Student: This site on a PadR N-terminal domain-containing transcription regulator from Lachnospiraceae mixes exposed aromatic rings with acidic and basic side chains. How can a nanobody cover the rings while accommodating the charges beside them?

The target is: MKKAVIEMLILKLLSESDMYGYQITQEFKKRSNQQFTVLEGSMYPILYRLADMGCISFYEKKTGVRKTRVYYHIEKLGSERLEEMKEEFYHAVEVAGFLLESKEGECIGEPGAKLGGI

The starting nanobody is: EVQLVESGGRLVRTGGSLRLSCAASGFTSGFYVVGWFRQAPGKEREVVAAILSAVGVPWHADFVKGRFTISRDNAKNTVYLQMNSLKPEDTAVYYCAARDLEDDDRDYDYWGQGTQVTVSS

The predicted pose of the binder on its target:
């Protein structure tokens, strides 16, 4: 799955609640019925980039004597970015779906298009 | 090998300011968290602030927010804790610690020796 889609899905999960890194990976597995996994080595660079952009923040919670957990929290900029990414994604799927099935001379959203337009 | 060396702890008056330094070396990747912890006599060690080392994004515990500021100088591999409006309850040994973010084990694996901060009333 492309990095941009993983970013969008991380923002989606965080829009519902704050999560720590391992929790994010487990939510992907759980919600996809084990059909989608993200390696931690792939996920943490994405989280760092989202934090650098101001889309998310982090905080630590004490979990033991020498243990803390790093939780991630979606910021307003991240919520705005999530909505933009969702719109871009669904539009791309619509356009791609049309192009994969279209015939020569057909144009998305014009009279005579078999997919019924946008 | 990872090494962390704290400095800057001393006696200050209530309301005073102090800056702690943590010289960090030996990391093999840029994906680590550097944290400041403190431990007062008879109390558990507690996290005060942390910074995502590669990007300099900070976090501060609620009990120090607005008074303490964690920051980083990448050129010197040094993490700072600026402490303002100090209170007697800030008296503790302050530790610099680090962990690899890509390790899902959330223990801080690397610790400095600690630096004593004493705030007199």
């Amino acid at each position: 799955m492309k990095k941009a889609v993983i970013e969008m899905l991380i923002l989606k999960l965080l829009s519902e609640s704050d999560m720590y890194g391992y929790q994010i990976t487990q939510e992907f597995k759980k919600r996809s019925n084990q059909q989608f996994t993200v390696l931690e080595g792939s996920m943490y660079p994405i989280l760092y980039r989202l934090a650098d952009m101001g889309c998310i923040s982090f905080y630590e919670k004490k979990t033991g004597v020498r243990k803390t957990r790093v939780y991630y929290h979606i910021e307003k900029l991240g919520s705005e970015r999530l909505e933009e990414m969702k719109e871009e994604f669904y539009h791309a799927v619509e356009v791609a779906g049309f192009l994969l099935e279209s015939k020569e001379g057909e144009c998305i959203g014009e009279p005579g298009a078999k997919l019924g337009g946008i | 090998e990872v090494q962390l060396v704290e400095s800057g702890g001393r006696l200050v008056r209530t309301g005073g300011s102090l800056r702690l330094s943590c010289a960090a070396s030996g990391f093999t990747s840029g994906f680590y968290v550097v944290g400041w912890f403190r431990q007062a006599p008879g109390k558990e060690r507690e996290v005060v602030a942390a910074i995502l080392s590669a990007v300099g994004v900070p976090w501060h515990a609620d009990f120090v927010k607005g008074r303490f500021t964690i920051s980083r100088d990448n050129a010197k591999n040094t993490v700072y804790l600026q402490m303002n409006s100090l209170k007697p309850e800030d008296t503790a040994v302050y530790y610099c610690a680090a962990r690899d973010l890509e390790d899902d084990d959330r223990d801080y694996d690397y610790w400095g020796q600690g630096t004593q901060v004493t705030v007199s009333s």

Tutor: We can compare variants with the template, meaning the best design so far. Every structure and binding outcome here comes from prediction, not measurement. Residues are numbered sequentially along each chain, not by an antibody scheme.

Student: What happens with A50I and V55K in CDR2?

Tutor: The variant is predicted to bind far worse. In the template, Ala50 rests against target Phe58 and Glu60, and Val55 against target Tyr48 and Asp52. No reliable pose emerges for the variant. Isoleucine may crowd the strand, or lysine may cover the ring poorly, but their effects cannot be separated.

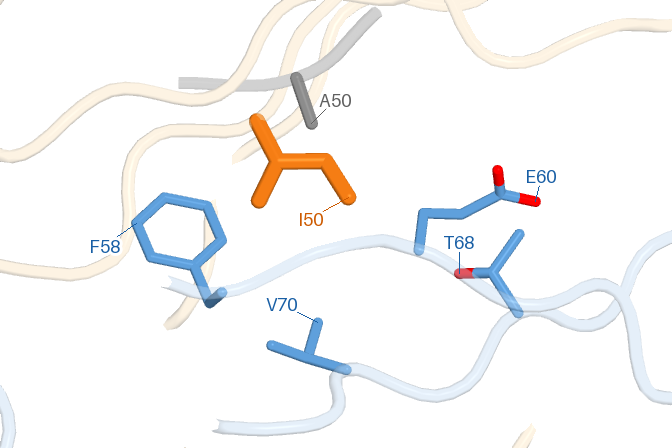
A50I beside target Phe58, Glu60, Thr68 and Val70, with the old side chain gray, the new one orange and target residues blue. These views use one predicted model apiece and draw its polar contacts as dashes; the description keeps to bonds found in a majority of the models.

Student: What about L52V with D107E?

Tutor: Together they are predicted to destabilize the complex greatly. Binder Leu52 spans target Tyr48 and Phe58, while Asp107 in CDR3 meets target Lys67. The new contacts are uncertain. Valine may be too short to cover both rings well, though the longer acid could also matter.

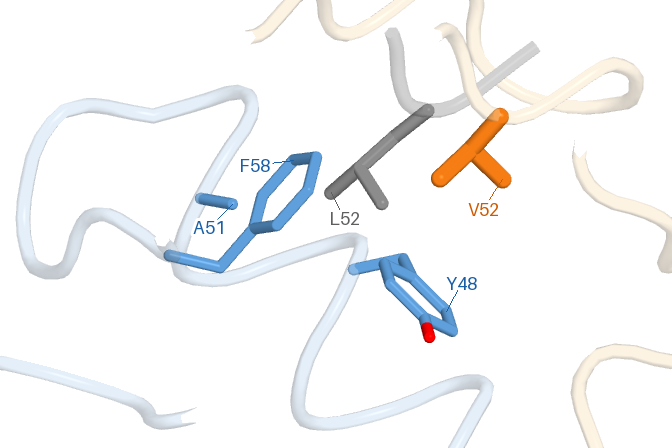
L52V near target Tyr48, Ala51 and Phe58.

Student: And V55N with R106S?

Tutor: That pair is predicted to be harmful. Binder Val55 lies against target Tyr48 and Asp52, whereas Arg106 in CDR3 only grazes target Arg66, Lys67 and Thr68. Polar asparagine may suit the ring less than valine, but the variant cannot be placed reliably enough to tell.

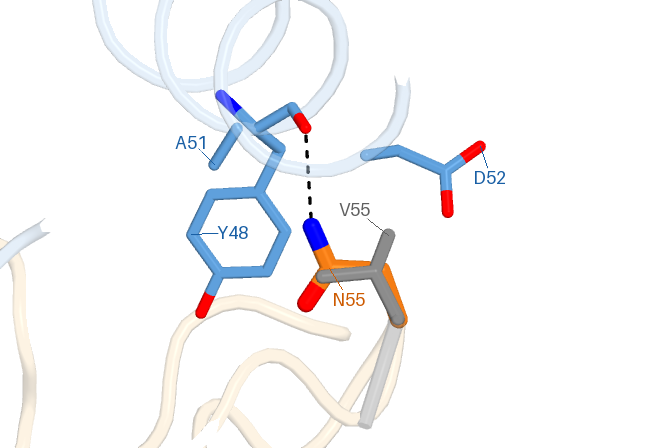
V55N beside target Tyr48, Ala51 and Asp52.

Student: What does S53A do?

Tutor: It is predicted to be harmless, leaving binding about the same. Serine and alanine at this CDR2 position both merely brush target Tyr48, so the hydroxyl seems dispensable. The template stays as it is.

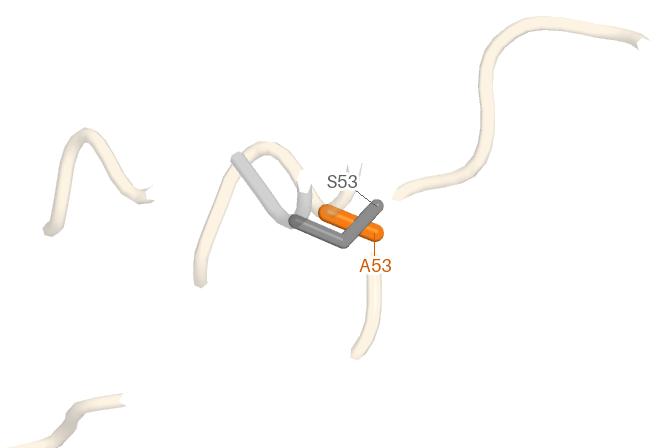
S53A, with no target residue close enough to draw.

Student: How do G30L and Y108V fare?

Tutor: This variant is predicted to bind worse. Gly30 in CDR1 hardly reaches target Tyr48, but Tyr108 in CDR3 hydrogen-bonds to target Glu60 and lies against it and Thr68. Valine's side chain cannot make that bond. This is a plausible cost, although the new pose is doubtful and leucine may contribute.

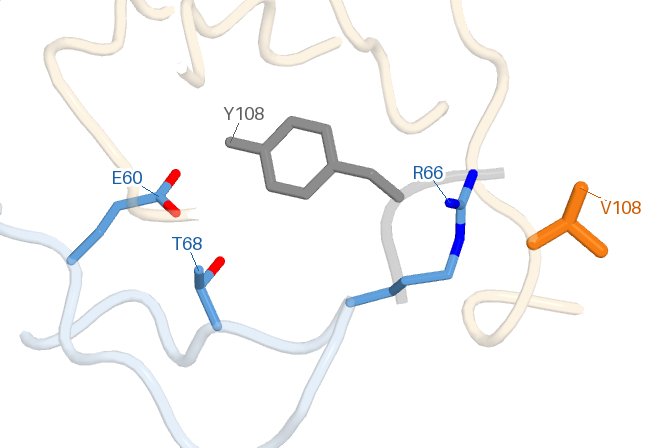
Y108V laid onto the template's pose, with target Glu60, Arg66 and Thr68.

Student: What about exchanging aromatics with W59Y?

Tutor: The exchange is predicted to destabilize the complex. Trp59 in CDR2 covers Phe58, Tyr59 and Glu60 along a target strand. The variant has no dependable placement; perhaps a single ring covers too little of that stretch.

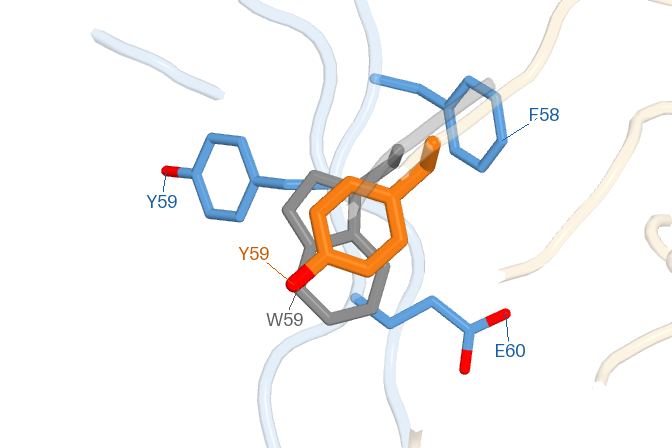
Binder W59Y alongside target Phe58, Tyr59 and Glu60.

Student: And its neighbor, P58Y?

Tutor: It is predicted to be very harmful. Binder Pro58 scarcely touches target Phe58, and the tyrosine's contacts are unresolved, so contacts do not explain this. Proline restricts the backbone and may help position the residues on either side.

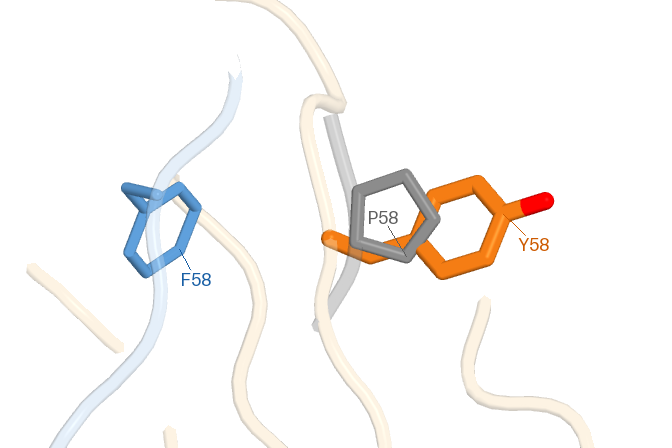
Binder P58Y near target Phe58.

Student: What comes of F31N with A54R?

Tutor: The nanobody is predicted to bind much worse. Phe31 in CDR1 sits against target Pro45 and Tyr48, and Ala54 in CDR2 meets that same tyrosine. No convincing arrangement replaces this one. An amide and a long charged chain probably suit this helical patch less than nonpolar groups do.

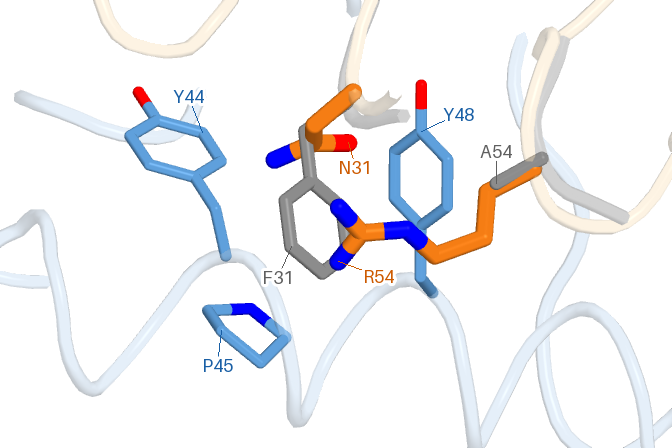
F31N and A54R laid onto the template's pose, with target Tyr44, Pro45 and Tyr48.

Student: What about L101A and E102A in CDR3?

Tutor: They are predicted to stabilize the complex, and both enter the template. Binder Ala101 keeps leucine's contacts with target Tyr44 and Tyr48. Binder Glu102 lies against target Tyr44, whereas Ala102 only skims it and Glu40. Smaller side chains may fit the helix more easily, or losing an acid near target Glu40 may ease repulsion. Neither change can take sole credit.

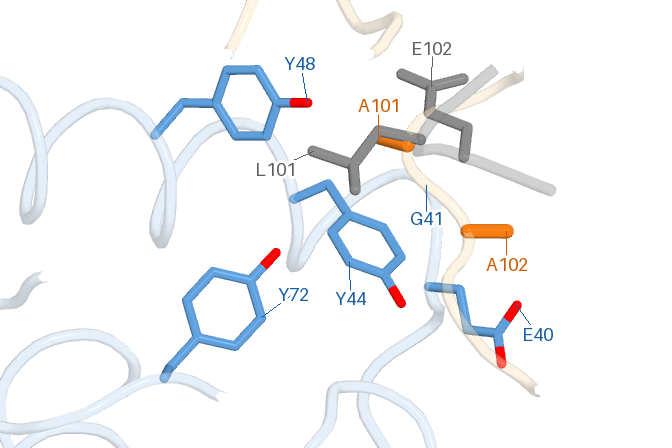
L101A and E102A with target Glu40, Tyr44, Tyr48 and Tyr72.

Student: On that template, what does L52Y do?

Tutor: It is predicted to be strongly harmful. Binder Leu52 contacts both Tyr48 and Phe58 of the target. Tyrosine yields no trustworthy pose, and its larger, rigid ring may not fit the space between them.

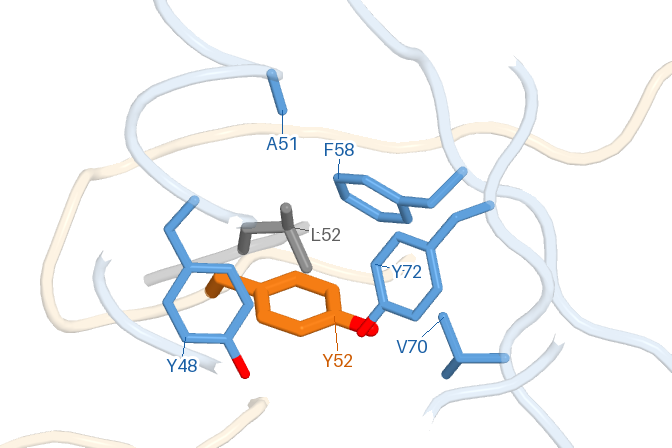
L52Y among target Tyr48, Ala51, Phe58, Val70 and Tyr72.

Student: And L52I?

Tutor: This too is predicted to bind far worse. Whether isoleucine keeps the contacts with target Tyr48 and Phe58 is unclear. It matches leucine in size but branches closer to the backbone, which suggests that shape matters here as well as hydrophobicity.

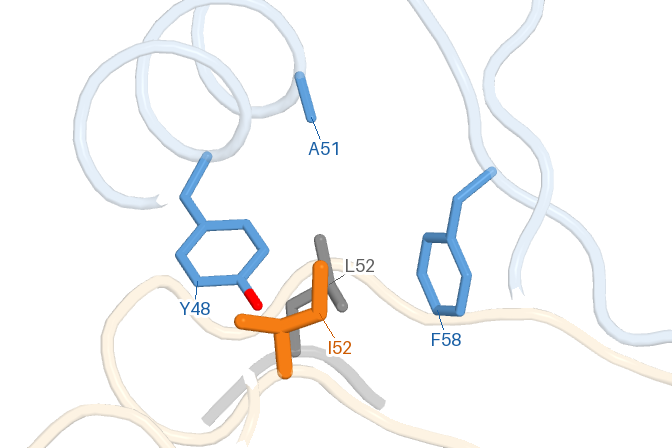
L52I beside target Tyr48, Ala51 and Phe58.

Student: How about F31I with A54F?

Tutor: These changes are predicted to destabilize the complex severely. The template sets Phe31 against target Pro45 and Tyr48, with little Ala54 also on Tyr48. The variant's geometry is uncertain, but both replacements are nonpolar, so the distribution of bulk around that ring may be the trouble.

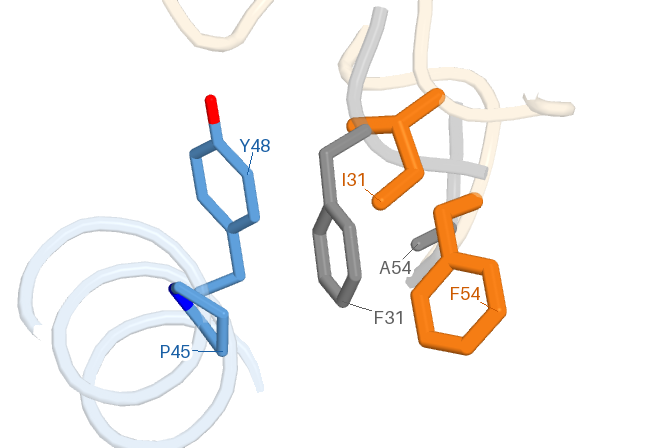
F31I and A54F near target Pro45 and Tyr48.

Student: What does W59I give?

Tutor: A variant predicted to bind much worse. Binder Trp59 spans target Phe58 through Glu60, and no clear binding mode appears with isoleucine. Taken with W59Y, this suggests that the strand favors tryptophan's broad, flat surface.

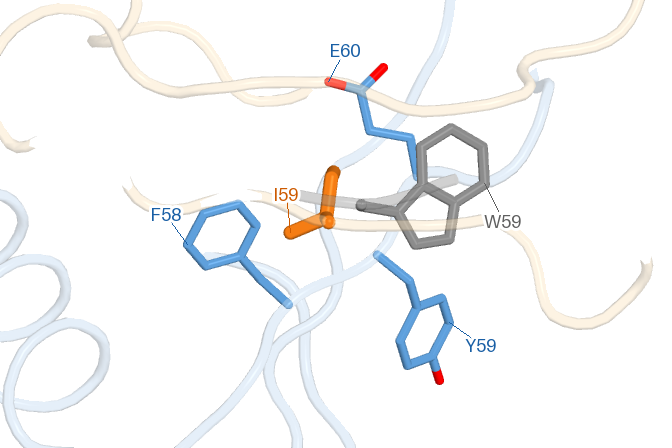
Binder W59I alongside target Phe58, Tyr59 and Glu60.

Student: And D104Y with Y108H?

Tutor: The combination is predicted to be very harmful, and the pose shifts. Asp104 in CDR3 hydrogen-bonds to the backbone of target Tyr22, while its replacement barely reaches target Arg69. Binder Tyr108 bonds to target Glu60 and the Arg66 backbone; histidine bonds to target Thr63 and Arg69 instead.

Elsewhere, binder Phe31 leaves its helical patch, and framework Glu44 loses its salt bridge to target Lys62. Binder Asp107 takes over the Tyr22 bond but approaches the like charge of target Glu40. The new contacts apparently cannot repay the losses.

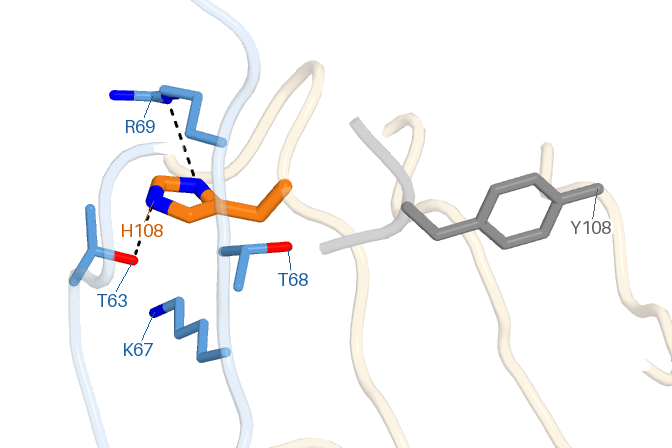
Y108H with the old binder laid onto the new pose, near target Thr63, Lys67, Thr68 and Arg69.

Student: What happens with F31R and P58A?

Tutor: The variant is predicted to bind far worse. It gives up the binder ring that covers target Pro45 and Tyr48, along with a proline that just brushes target Phe58. Without a credible pose, poorer packing and a looser CDR2 both remain possible causes.

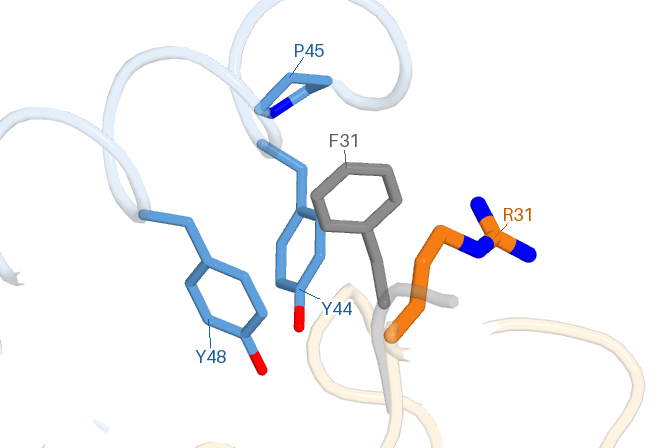
F31R near target Tyr44, Pro45 and Tyr48.

Student: And V57S alone?

Tutor: It is predicted to destabilize the complex greatly. Val57 in CDR2 nestles against target Ala51 and Phe58. Serine's contacts cannot be assigned, but a small polar side chain is probably a poor cover for those nonpolar surfaces.

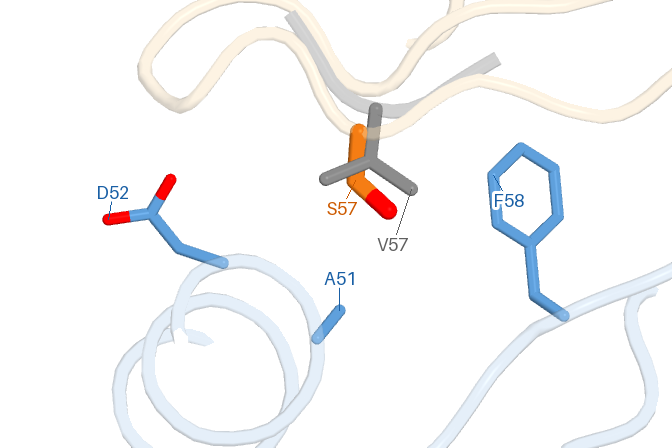
V57S beside target Ala51, Asp52 and Phe58.

Student: What about V33I with S53A?

Tutor: The pair is predicted to be helpful, and both join the template. Val33 in CDR1 lightly touches target Tyr48 and Glu60, and isoleucine also reaches toward Val70. Binder Ala53 loses serine's faint contact with target Tyr48.

Around them, binder Asp104 gains contact with target Gly21, while binder Arg106 and Tyr108 engage target Thr68. Some contacts go, including binder Arg99's salt bridge to target Glu60. Since S53A alone is neutral on the starting design, isoleucine may drive this adjustment, but no variant isolates it.

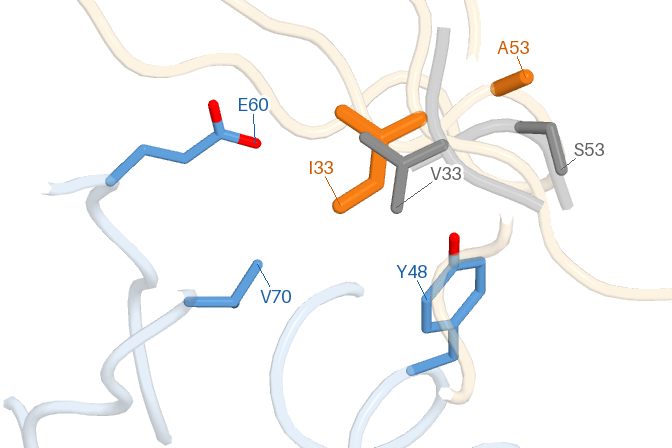
V33I and S53A with target Tyr48, Glu60 and Val70.

Student: How does D103N fare?

Tutor: The variant is predicted to bind better and becomes the template. Asp103 in CDR3 sits near target Glu40, acid beside acid, whereas asparagine makes no lasting target contact. Relief of repulsion is the likely benefit. The loop also gains contacts, with Ala101 on target Tyr44, Asp104 on target Val70 and Asp105 on target Tyr20, although hydrogen bonds to target Lys62 and Arg66 are lost.

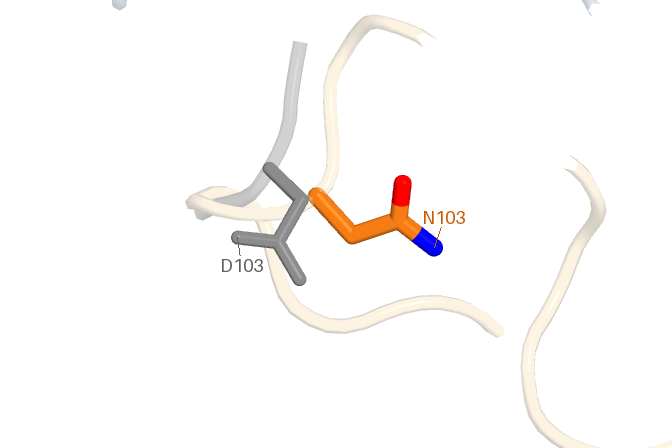
D103N, with no target residue near enough to be shown.

Student: And L52V with A101V?

Tutor: They are predicted to be strongly harmful, so neither is kept. Both valines retain their predecessors' target partners: Tyr48 and Phe58 for position 52, Tyr44 and Tyr48 for position 101. Yet binder Tyr32 loses its backbone hydrogen bond to target Tyr48, binder Ala54 leaves that ring, and binder Asp104 loses its bond to target Tyr22. Branching near the backbone may displace the surrounding loops.

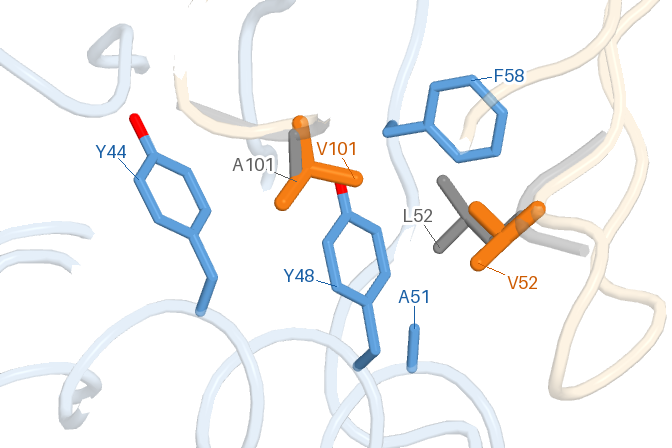
L52V and A101V among target Tyr44, Tyr48, Ala51 and Phe58.

Student: Which design is best overall?

Tutor: The one carrying V33I, S53A, L101A, E102A and D103N. It is predicted to bind far better than the start, with a confidently modelled interface.

Its sequence is: EVQLVESGGRLVRTGGSLRLSCAASGFTSGFYIVGWFRQAPGKEREVVAAILAAVGVPWHADFVKGRFTISRDNAKNTVYLQMNSLKPEDTAVYYCAARDAANDDRDYDYWGQGTQVTVSS

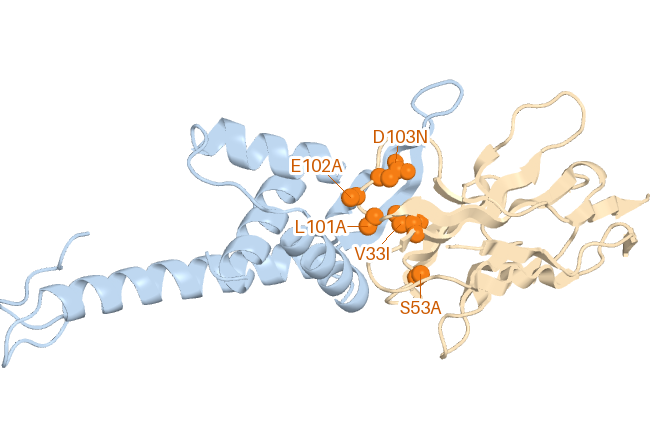
The whole final complex, with the target pale blue, the binder pale orange and side chains that differ from the start as orange spheres.

Student: So what does this target want from a binder?

Tutor: The predictions favor a closely fitted nonpolar surface over target Tyr48 and Phe58. The clearest evidence is for binder Leu52, Val57 and Trp59, with Pro58 perhaps holding their shape. Binder Phe31, Ala50, Ala54 and Val55 complete that surface, though they are only changed in pairs, and Ile33 rests on target Val70.

In CDR3, they favor small alanines at 101 and 102 against target Tyr44, and a neutral amide at 103. Polar groups belong where they have partners: binder Asp104 with the backbone of target Gly21 and Tyr22, binder Asp105 with target Arg69, and binder Tyr108 with target Glu60.

They argue against reshaping binder Leu52, shrinking Trp59, putting polar side chains on the nonpolar patch, or leaving an acid beside target Glu40.